Student: The target is a DUF1048 domain-containing protein from Bacillota: MNFWEKITGSDMTKEMKTFESRAKKLPADYQTAWKQINANLWPHSDFTGRNLMPILDGVLGLLEETAADGQRVQEVLGDDIKGFCSALAGEEGAKVLSRQVARAAQQ

The starting antibody Fv, with its heavy (HC) and light (LC) chains each numbered sequentially, is: VH: EVQLVESGGGLVQPGGSLRLSCAASGFTVSDYAMTWVRQAPGKGLEWIGYIEGDDGDTYYASWAKSRSTISRDTSKNTVYLQMGSLRAEDMAVYYCARGMPGPPDYAGAWGQGTTVTVSS VL: AIRMTQSPSSFSASTGDRVTITCQASESIDTFASWYQQKPGKAPKLLIYYDYILQSGVPSRFSGSGSGTDFTLTISSLQPEDFATYYCAQVDYSDDINTVFGGGTKVEIK

Folding the sequences together gives this model.
Amino acid sequence: MNFWEKITGSDMTKEMKTFESRAKKLPADYQTAWKQINANLWPHSDFTGRNLMPILDGVLGLLEETAADGQRVQEVLGDDIKGFCSALAGEEGAKVLSRQVARAAQQ
Amino acid sequence: EVQLVESGGGLVQPGGSLRLSCAASGFTVSDYAMTWVRQAPGKGLEWIGYIEGDDGDTYYASWAKSRSTISRDTSKNTVYLQMGSLRAEDMAVYYCARGMPGPPDYAGAWGQGTTVTVSS
Amino acid sequence: AIRMTQSPSSFSASTGDRVTITCQASESIDTFASWYQQKPGKAPKLLIYYDYILQSGVPSRFSGSGSGTDFTLTISSLQPEDFATYYCAQVDYSDDINTVFGGGTKVEIK
Repeated sequence: MNFWEKITGSDMTKEMKTFESRAKKLPADYQTAWKQINANLWPHSDFTGRNLMPILDGVLGLLEETAADGQRVQEVLGDDIKGFCSALAGEEGAKVLSRQVARAAQQ
Repeated sequence: EVQLVESGGGLVQPGGSLRLSCAASGFTVSDYAMTWVRQAPGKGLEWIGYIEGDDGDTYYASWAKSRSTISRDTSKNTVYLQMGSLRAEDMAVYYCARGMPGPPDYAGAWGQGTTVTVSS
Repeated sequence: AIRMTQSPSSFSASTGDRVTITCQASESIDTFASWYQQKPGKAPKLLIYYDYILQSGVPSRFSGSGSGTDFTLTISSLQPEDFATYYCAQVDYSDDINTVFGGGTKVEIK
């Protein structure tokens, strides 16, 4: 929260490049999902994009952890990535992410 | 519906100045980065500068910095470009564009452009 | 500031062809490419941002990718409405913030 509240344009772009580097290490189905997540989250950005940075970091962490456990990405994200991203971008996004982390841990 | 309408183009003399307007509808200009881009006849796109949403900070291409001013009037939902010391190479179509949600790295909505002709 | 070298500068193609347009930055920078389409007498239209995200309303035959200094726009099956000029762009945050466009690629009907 505090780090992301201070991030600037060039530093933000650098962090997004770091996210892409992390995503490239994932299995192919997870990489496809990551691109779909970005395509469905960025339309919910405020002017600066800062609101999405902690969300993207958290989702990427979820993908990394569940891929390491050998789960299929559909089991983690379900079939409605657009709806999932809309929920993540809402006021209750942190709770949405926490529920998915908990759900994935029970597998 | 998002719309951007540029105006204020026309014939100017070398050494003169221009003041272009970009009237926005369907959104509030102070919520987005607003960009000016030009295109000389038969040439590619050339970035001039932009004005940040909220705080109104301005950024310019190095060639434009010394003779250009980008400003806005939020009560009219309008962005302006002023440029002085005009030369023949400033003859172009001038576009305004709205930055996409997120980083101000790209222009998502464009106006139709207004043409500036520099005479001898 | 970086330079964006776009290639080819022009070429002829037929409906149904797979088209690839390349943009190369003069040095590696930590930014994403965007791609614009422009038809004669019209304003540019954003096609792709963040290297690979399609703008709303852009057909799925368009795709983008980027790695290091190399950025690519692909049209999987060229349609009659795709004959246009295409521009890439990046933001250079070096000394001053500056958006740099490629020189353009004109796609003509064969």

Every structure here is modeled, and every binding effect is a prediction rather than a measurement.

Is the interaction likely to be reinforced by LC F32L/Y50I/Y52N?

Tutor: No, likely badly undermined, with no reliable pose. LC F32 normally lies against target T13, M16, K17 and E20, and both tyrosines hydrogen-bond to that E20. Three rings go at once, so no single swap can be blamed.

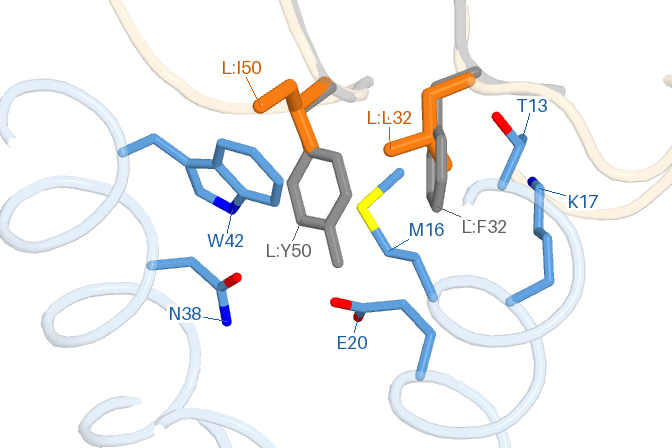
LC F32L/Y50I overlaid near target M16, K17 and E20, with old side chains gray, new ones orange and the target blue. The close-ups each come from a single predicted structure, whose polar contacts are dashed; the text goes by what most predictions agree on, which may be fewer bonds.

Student: Say we engineer in HC P101N with LC Y50N. Gain, loss, or no real change?

Tutor: A predicted loss. The pose shifts, and HC position 101 trades target S45 for a backbone hydrogen bond with T48. LC N50 only grazes target M16 and W42, lacking the tyrosine's reach to E20 and N38.

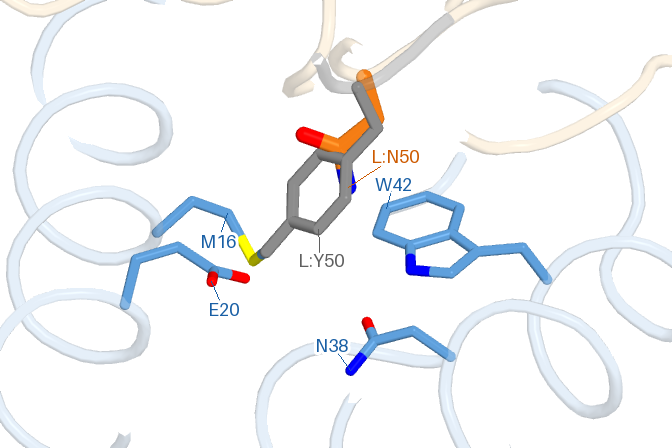
LC Y50N with target M16, E20, N38 and W42.

Student: Is LC T31G/Y50G expected to enhance or reduce affinity?

Tutor: Expected to reduce it. Neither glycine keeps a steady contact, so LC T31's packing on target T13 and backbone bond to K17 vanish along with the ring. The binder shifts, and LC Y52 lets go of target E20.

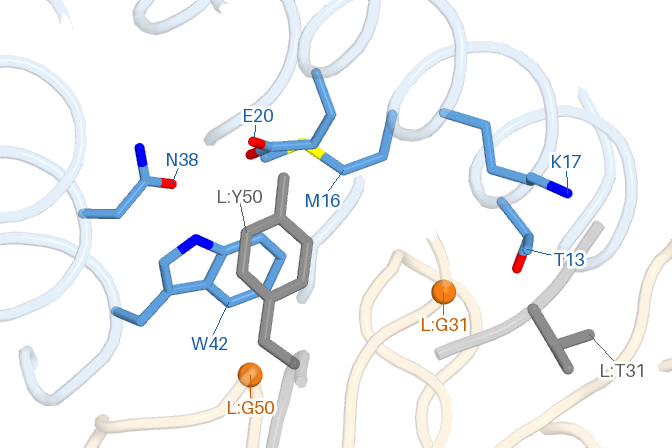
LC T31G/Y50G with target T13, M16, K17 and E20.

Student: Does HC P101T with LC F32L/Y49N favour binding or disfavour it?

Tutor: It strongly disfavours it in the models, which settle on no pose. HC P101 rests on target S45, and framework LC Y49 merely brushes W42 and P43. LC F32 has the most contacts to lose, making it a suspect.

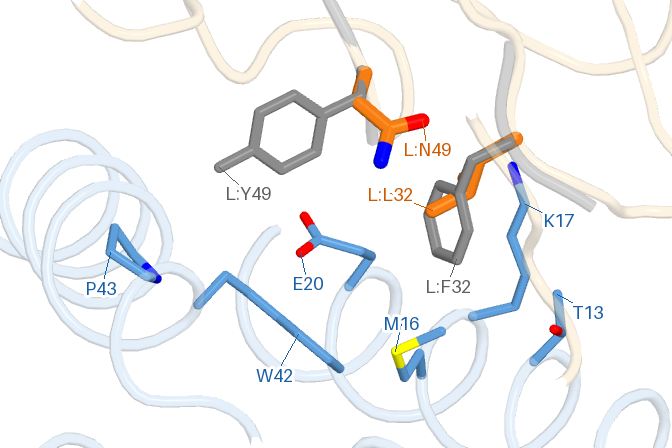
LC F32L/Y49N overlaid near target M16, K17, W42 and P43.

Student: Would HC E52D/G102D be worth keeping?

Tutor: No, predicted binding declines sharply, leaving no dependable pose. HC E52 has no steady contact, but HC G102 hydrogen-bonds through its backbone to target S45. Aspartate may crowd that turn or repel target D46.

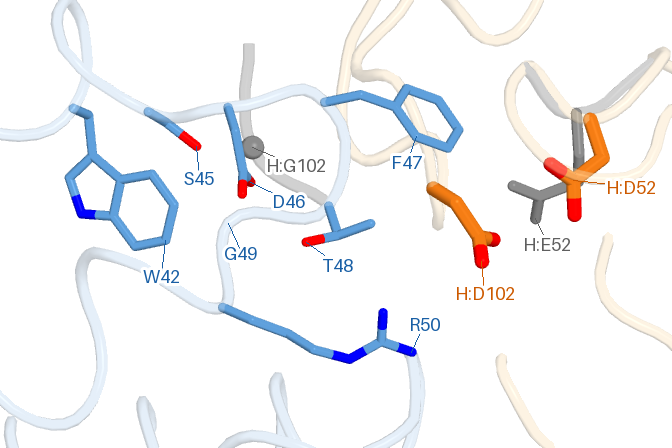
HC E52D/G102D overlaid near target S45, D46 and F47.

Student: Is LC F32E/Y52Q likely to reinforce the interaction?

Tutor: No, likely severely undermined, and the pose is uncertain. Glutamate would put a negative charge near target E20, while glutamine may poorly replace LC Y52's broad contact with target E20, K35 and N38.

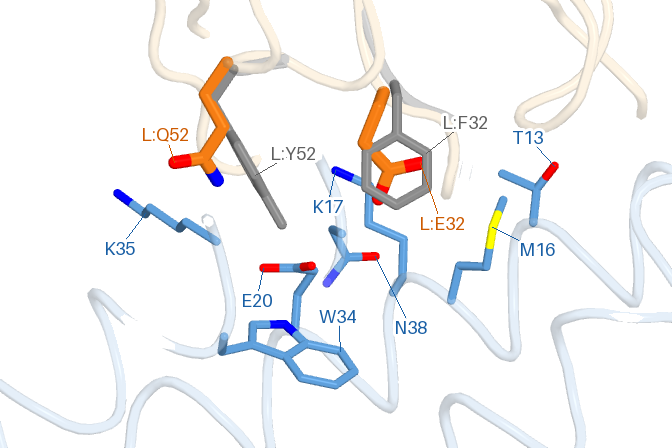
LC F32E/Y52Q overlaid near target K17, E20, K35 and N38.

Student: Say we try HC E52G with LC F32N. Gain or loss?

Tutor: A large predicted loss, without a trustworthy pose. HC E52 has no lasting contact to surrender, so I suspect the small, polar asparagine cannot cover target M16 and its neighbours as phenylalanine does.

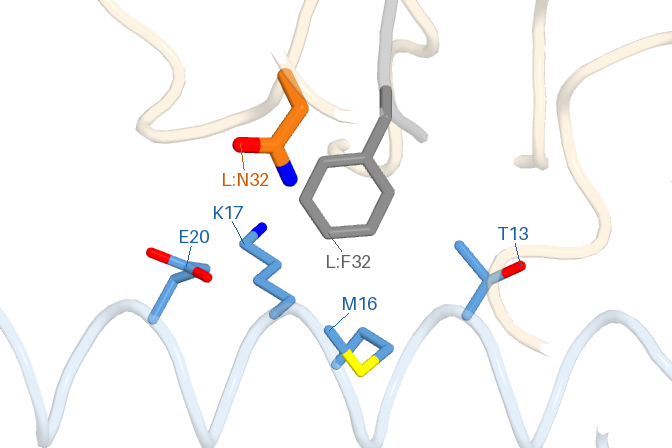
LC F32N with target T13, M16, K17 and E20.

Student: Is HC E52R/P101T expected to enhance or reduce affinity?

Tutor: Expected to enhance it, and this variant becomes the reference. Neither new residue steadily touches the target. Instead the pose shifts: HC V2 and Y32 reach target F47, while LC Y50 leaves E20. Removing proline may let the loop resettle, but the contacts cannot assign credit.

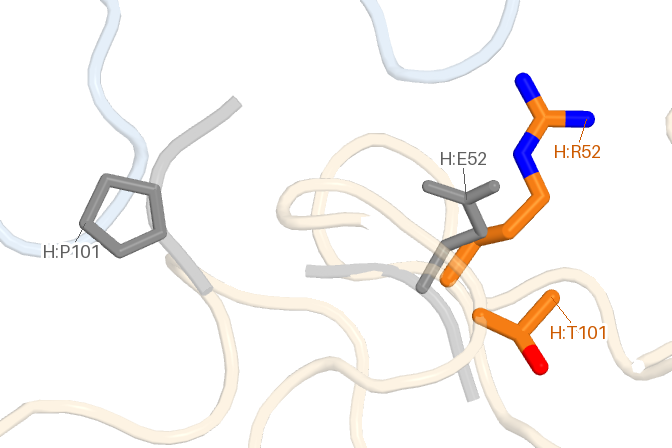
HC E52R/P101T, with the old binder overlaid on the new pose and no target residue close enough to draw.

Student: Does LC F32L alone favour binding?

Tutor: It heavily disfavours it, by prediction, and no convincing pose remains. This isolates the position. Leucine is hydrophobic too, so the stretch from target T13 to E20 probably needs the broad, flat ring.

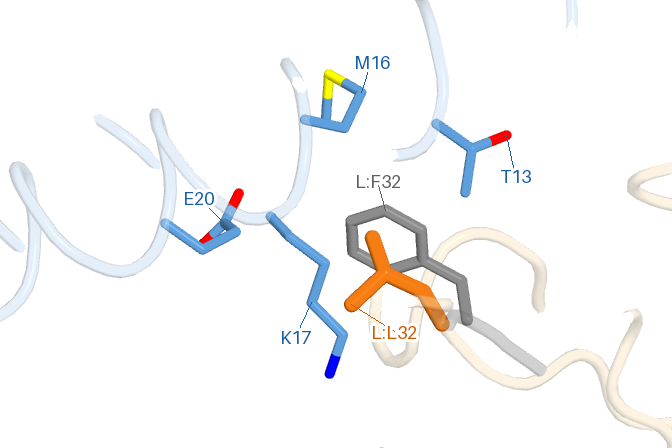
LC F32L with target T13, M16, K17 and E20.

Student: Would HC Y32G/A33L with LC Y49V be worth keeping?

Tutor: Yes, predicted binding improves, making this the reference. HC Y32's packing on target F47 and T48 goes, as does LC Y49's on W42, and none of the replacements makes steady contact. The pose moves and LC Y52 gains a hydrogen bond to target N38, but that hardly explains the whole gain.

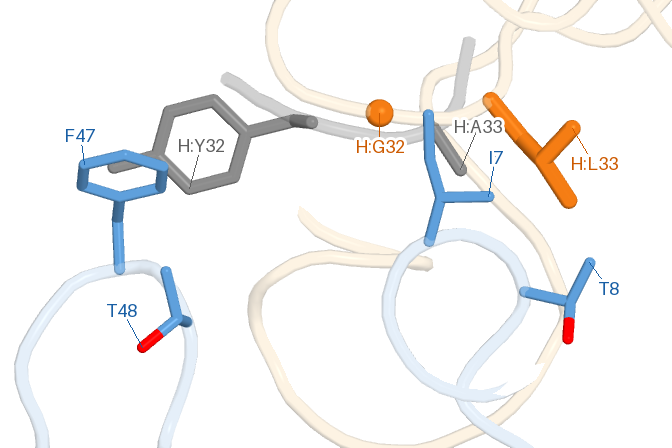
HC Y32G/A33L with target I7, T8, F47 and T48.

Student: Is the interaction likely to be reinforced by HC G32L?

Tutor: Yes, likely reinforced, and the swap joins the reference. Glycine offers no steady contact, whereas leucine packs against target F47. Covering that aromatic ring with a nonpolar side chain is the probable benefit.

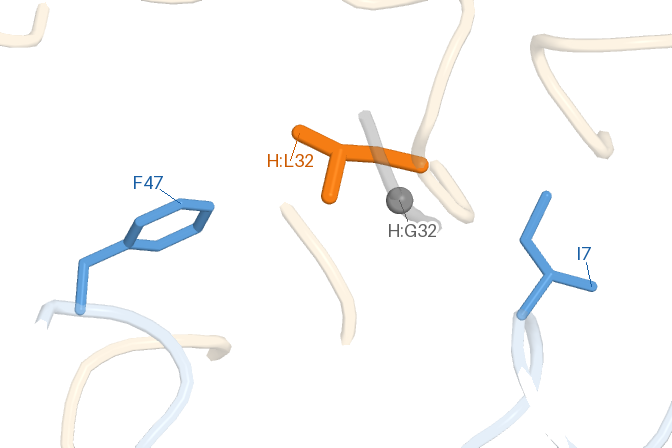
HC G32L with target I7 and F47.

Student: Say we introduce HC L33S/R52I with LC Y93N. Gain or loss?

Tutor: A large predicted loss. In the current reference, HC L33 skims target I7 and T8, and HC R52 rests on I7. LC Y93 packs against target W4, T8 and S10 and hydrogen-bonds to T8's backbone. No replacement holds on, and the shifted binder also loses HC Y59's bond to target W4.

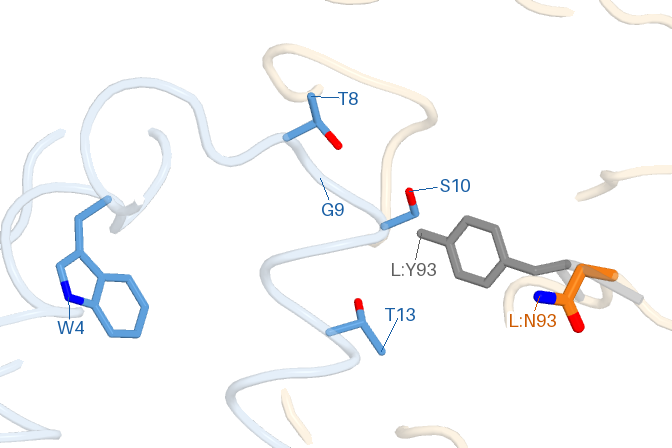
LC Y93N with target W4, T8 and S10.

Student: Is HC L33F/D105S with LC F32L expected to enhance or reduce affinity?

Tutor: Expected to reduce it greatly, with no credible pose. HC L33 lies near target I7 and HC D105 against F47, but LC F32L is damaging by itself, so we learn little about those two.

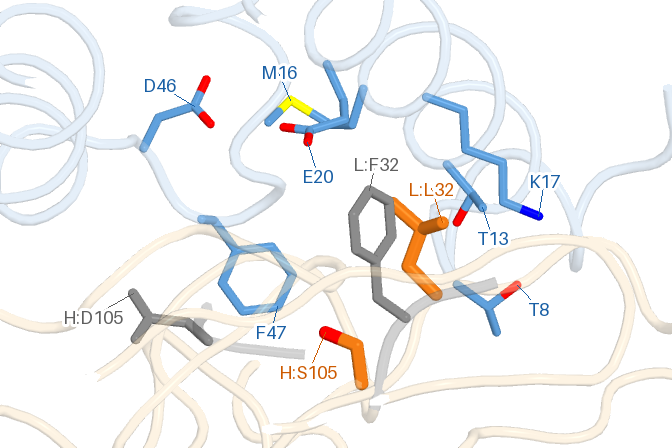
HC D105S and LC F32L with target M16, K17, E20 and F47.

Student: Does HC G53Y/P104Y with LC F32Q favour binding?

Tutor: It strongly disfavours it in the models, leaving the pose unresolved. Tyrosines may crowd HC G53's spot by target I7 and HC P104's on W42, though losing the LC F32 ring could suffice.

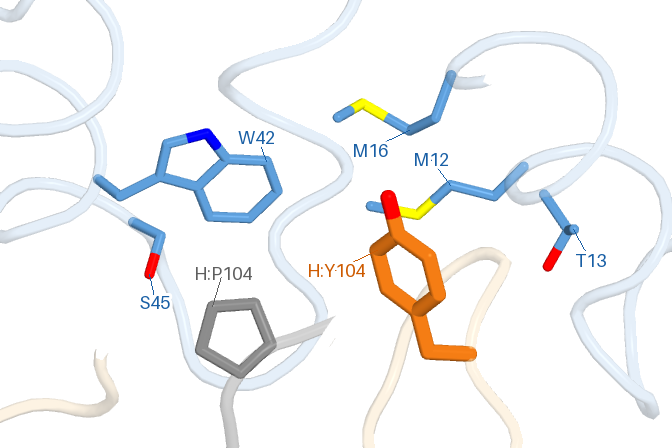
HC P104Y overlaid near target M12, M16 and W42.

Student: Would LC T31D/I53Y be worth keeping?

Tutor: No, predicted binding falls steeply and no clear pose emerges. Aspartate might seem suited to target K17, but LC T31 binds it through the backbone and packs on T13. Tyrosine may be too bulky for LC I53's place against target N38 and W42. Either could be responsible.

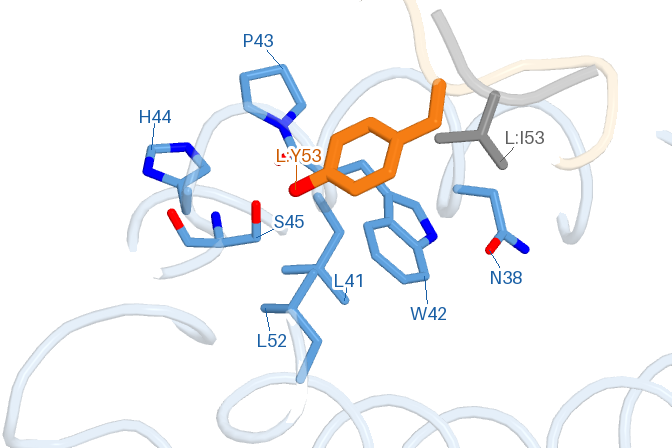
LC I53Y overlaid near target N38, W42 and P43.

Student: Is LC I97Y likely to reinforce the interaction?

Tutor: No, likely much undermined. Tyrosine keeps isoleucine's contact with target T8 and adds W4, yet HC T101 and LC Y93 lose their bonds to T8's backbone, and HC D105 leaves target F47. The larger ring seems to displace its neighbours.

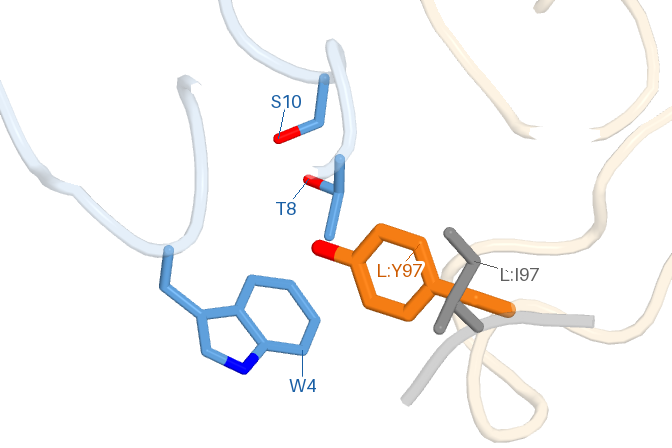
LC I97Y with target W4, T8 and S10.

Student: Say we engineer in HC T101Q. Gain, loss, or no real change?

Tutor: No real change is predicted, so threonine stays. Glutamine gives up the hydrogen bond to target T8's backbone and only brushes I7, suggesting that bond is dispensable by itself.

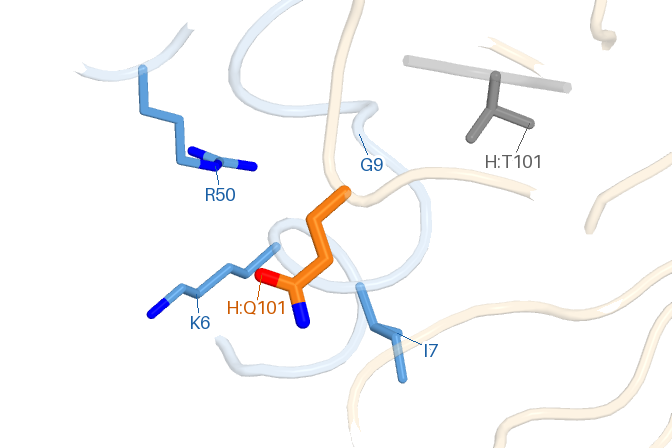
HC T101Q near target K6, I7 and G9, with the old binder overlaid on the new pose.

Student: Which design is best overall?

Tutor: The one carrying HC Y32L/A33L/E52R/P101T and LC Y49V. It has a confidently modeled interface and is predicted to bind far better than the start: VH: EVQLVESGGGLVQPGGSLRLSCAASGFTVSDLLMTWVRQAPGKGLEWIGYIRGDDGDTYYASWAKSRSTISRDTSKNTVYLQMGSLRAEDMAVYYCARGMTGPPDYAGAWGQGTTVTVSS VL: AIRMTQSPSSFSASTGDRVTITCQASESIDTFASWYQQKPGKAPKLLIVYDYILQSGVPSRFSGSGSGTDFTLTISSLQPEDFATYYCAQVDYSDDINTVFGGGTKVEIK

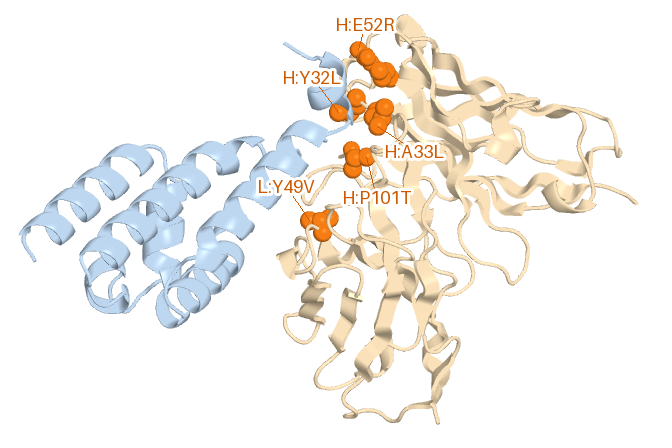
The final complex, with the target pale blue, the binder pale orange and changed side chains as orange spheres.

Student: What does this target want from a binder?

Tutor: Most clearly, the predictions favour phenylalanine at LC 32, against target T13, M16, K17 and E20. They also favour leucine over glycine at HC 32, on target F47, and isoleucine over tyrosine at LC 97, beside target T8.

Combined swaps give weaker support for keeping three tyrosines: LC Y50 on target M12, M16 and W42, LC Y52 bonding to E20, and LC Y93 on W4 and T8. The same goes for LC T31 by target K17, LC I53 on W42 and glycine at HC 102. HC 101 accepts threonine or glutamine.

The models argue against replacing those central rings with smaller or polar side chains, and against adding bulk that gains one contact while disturbing its neighbours.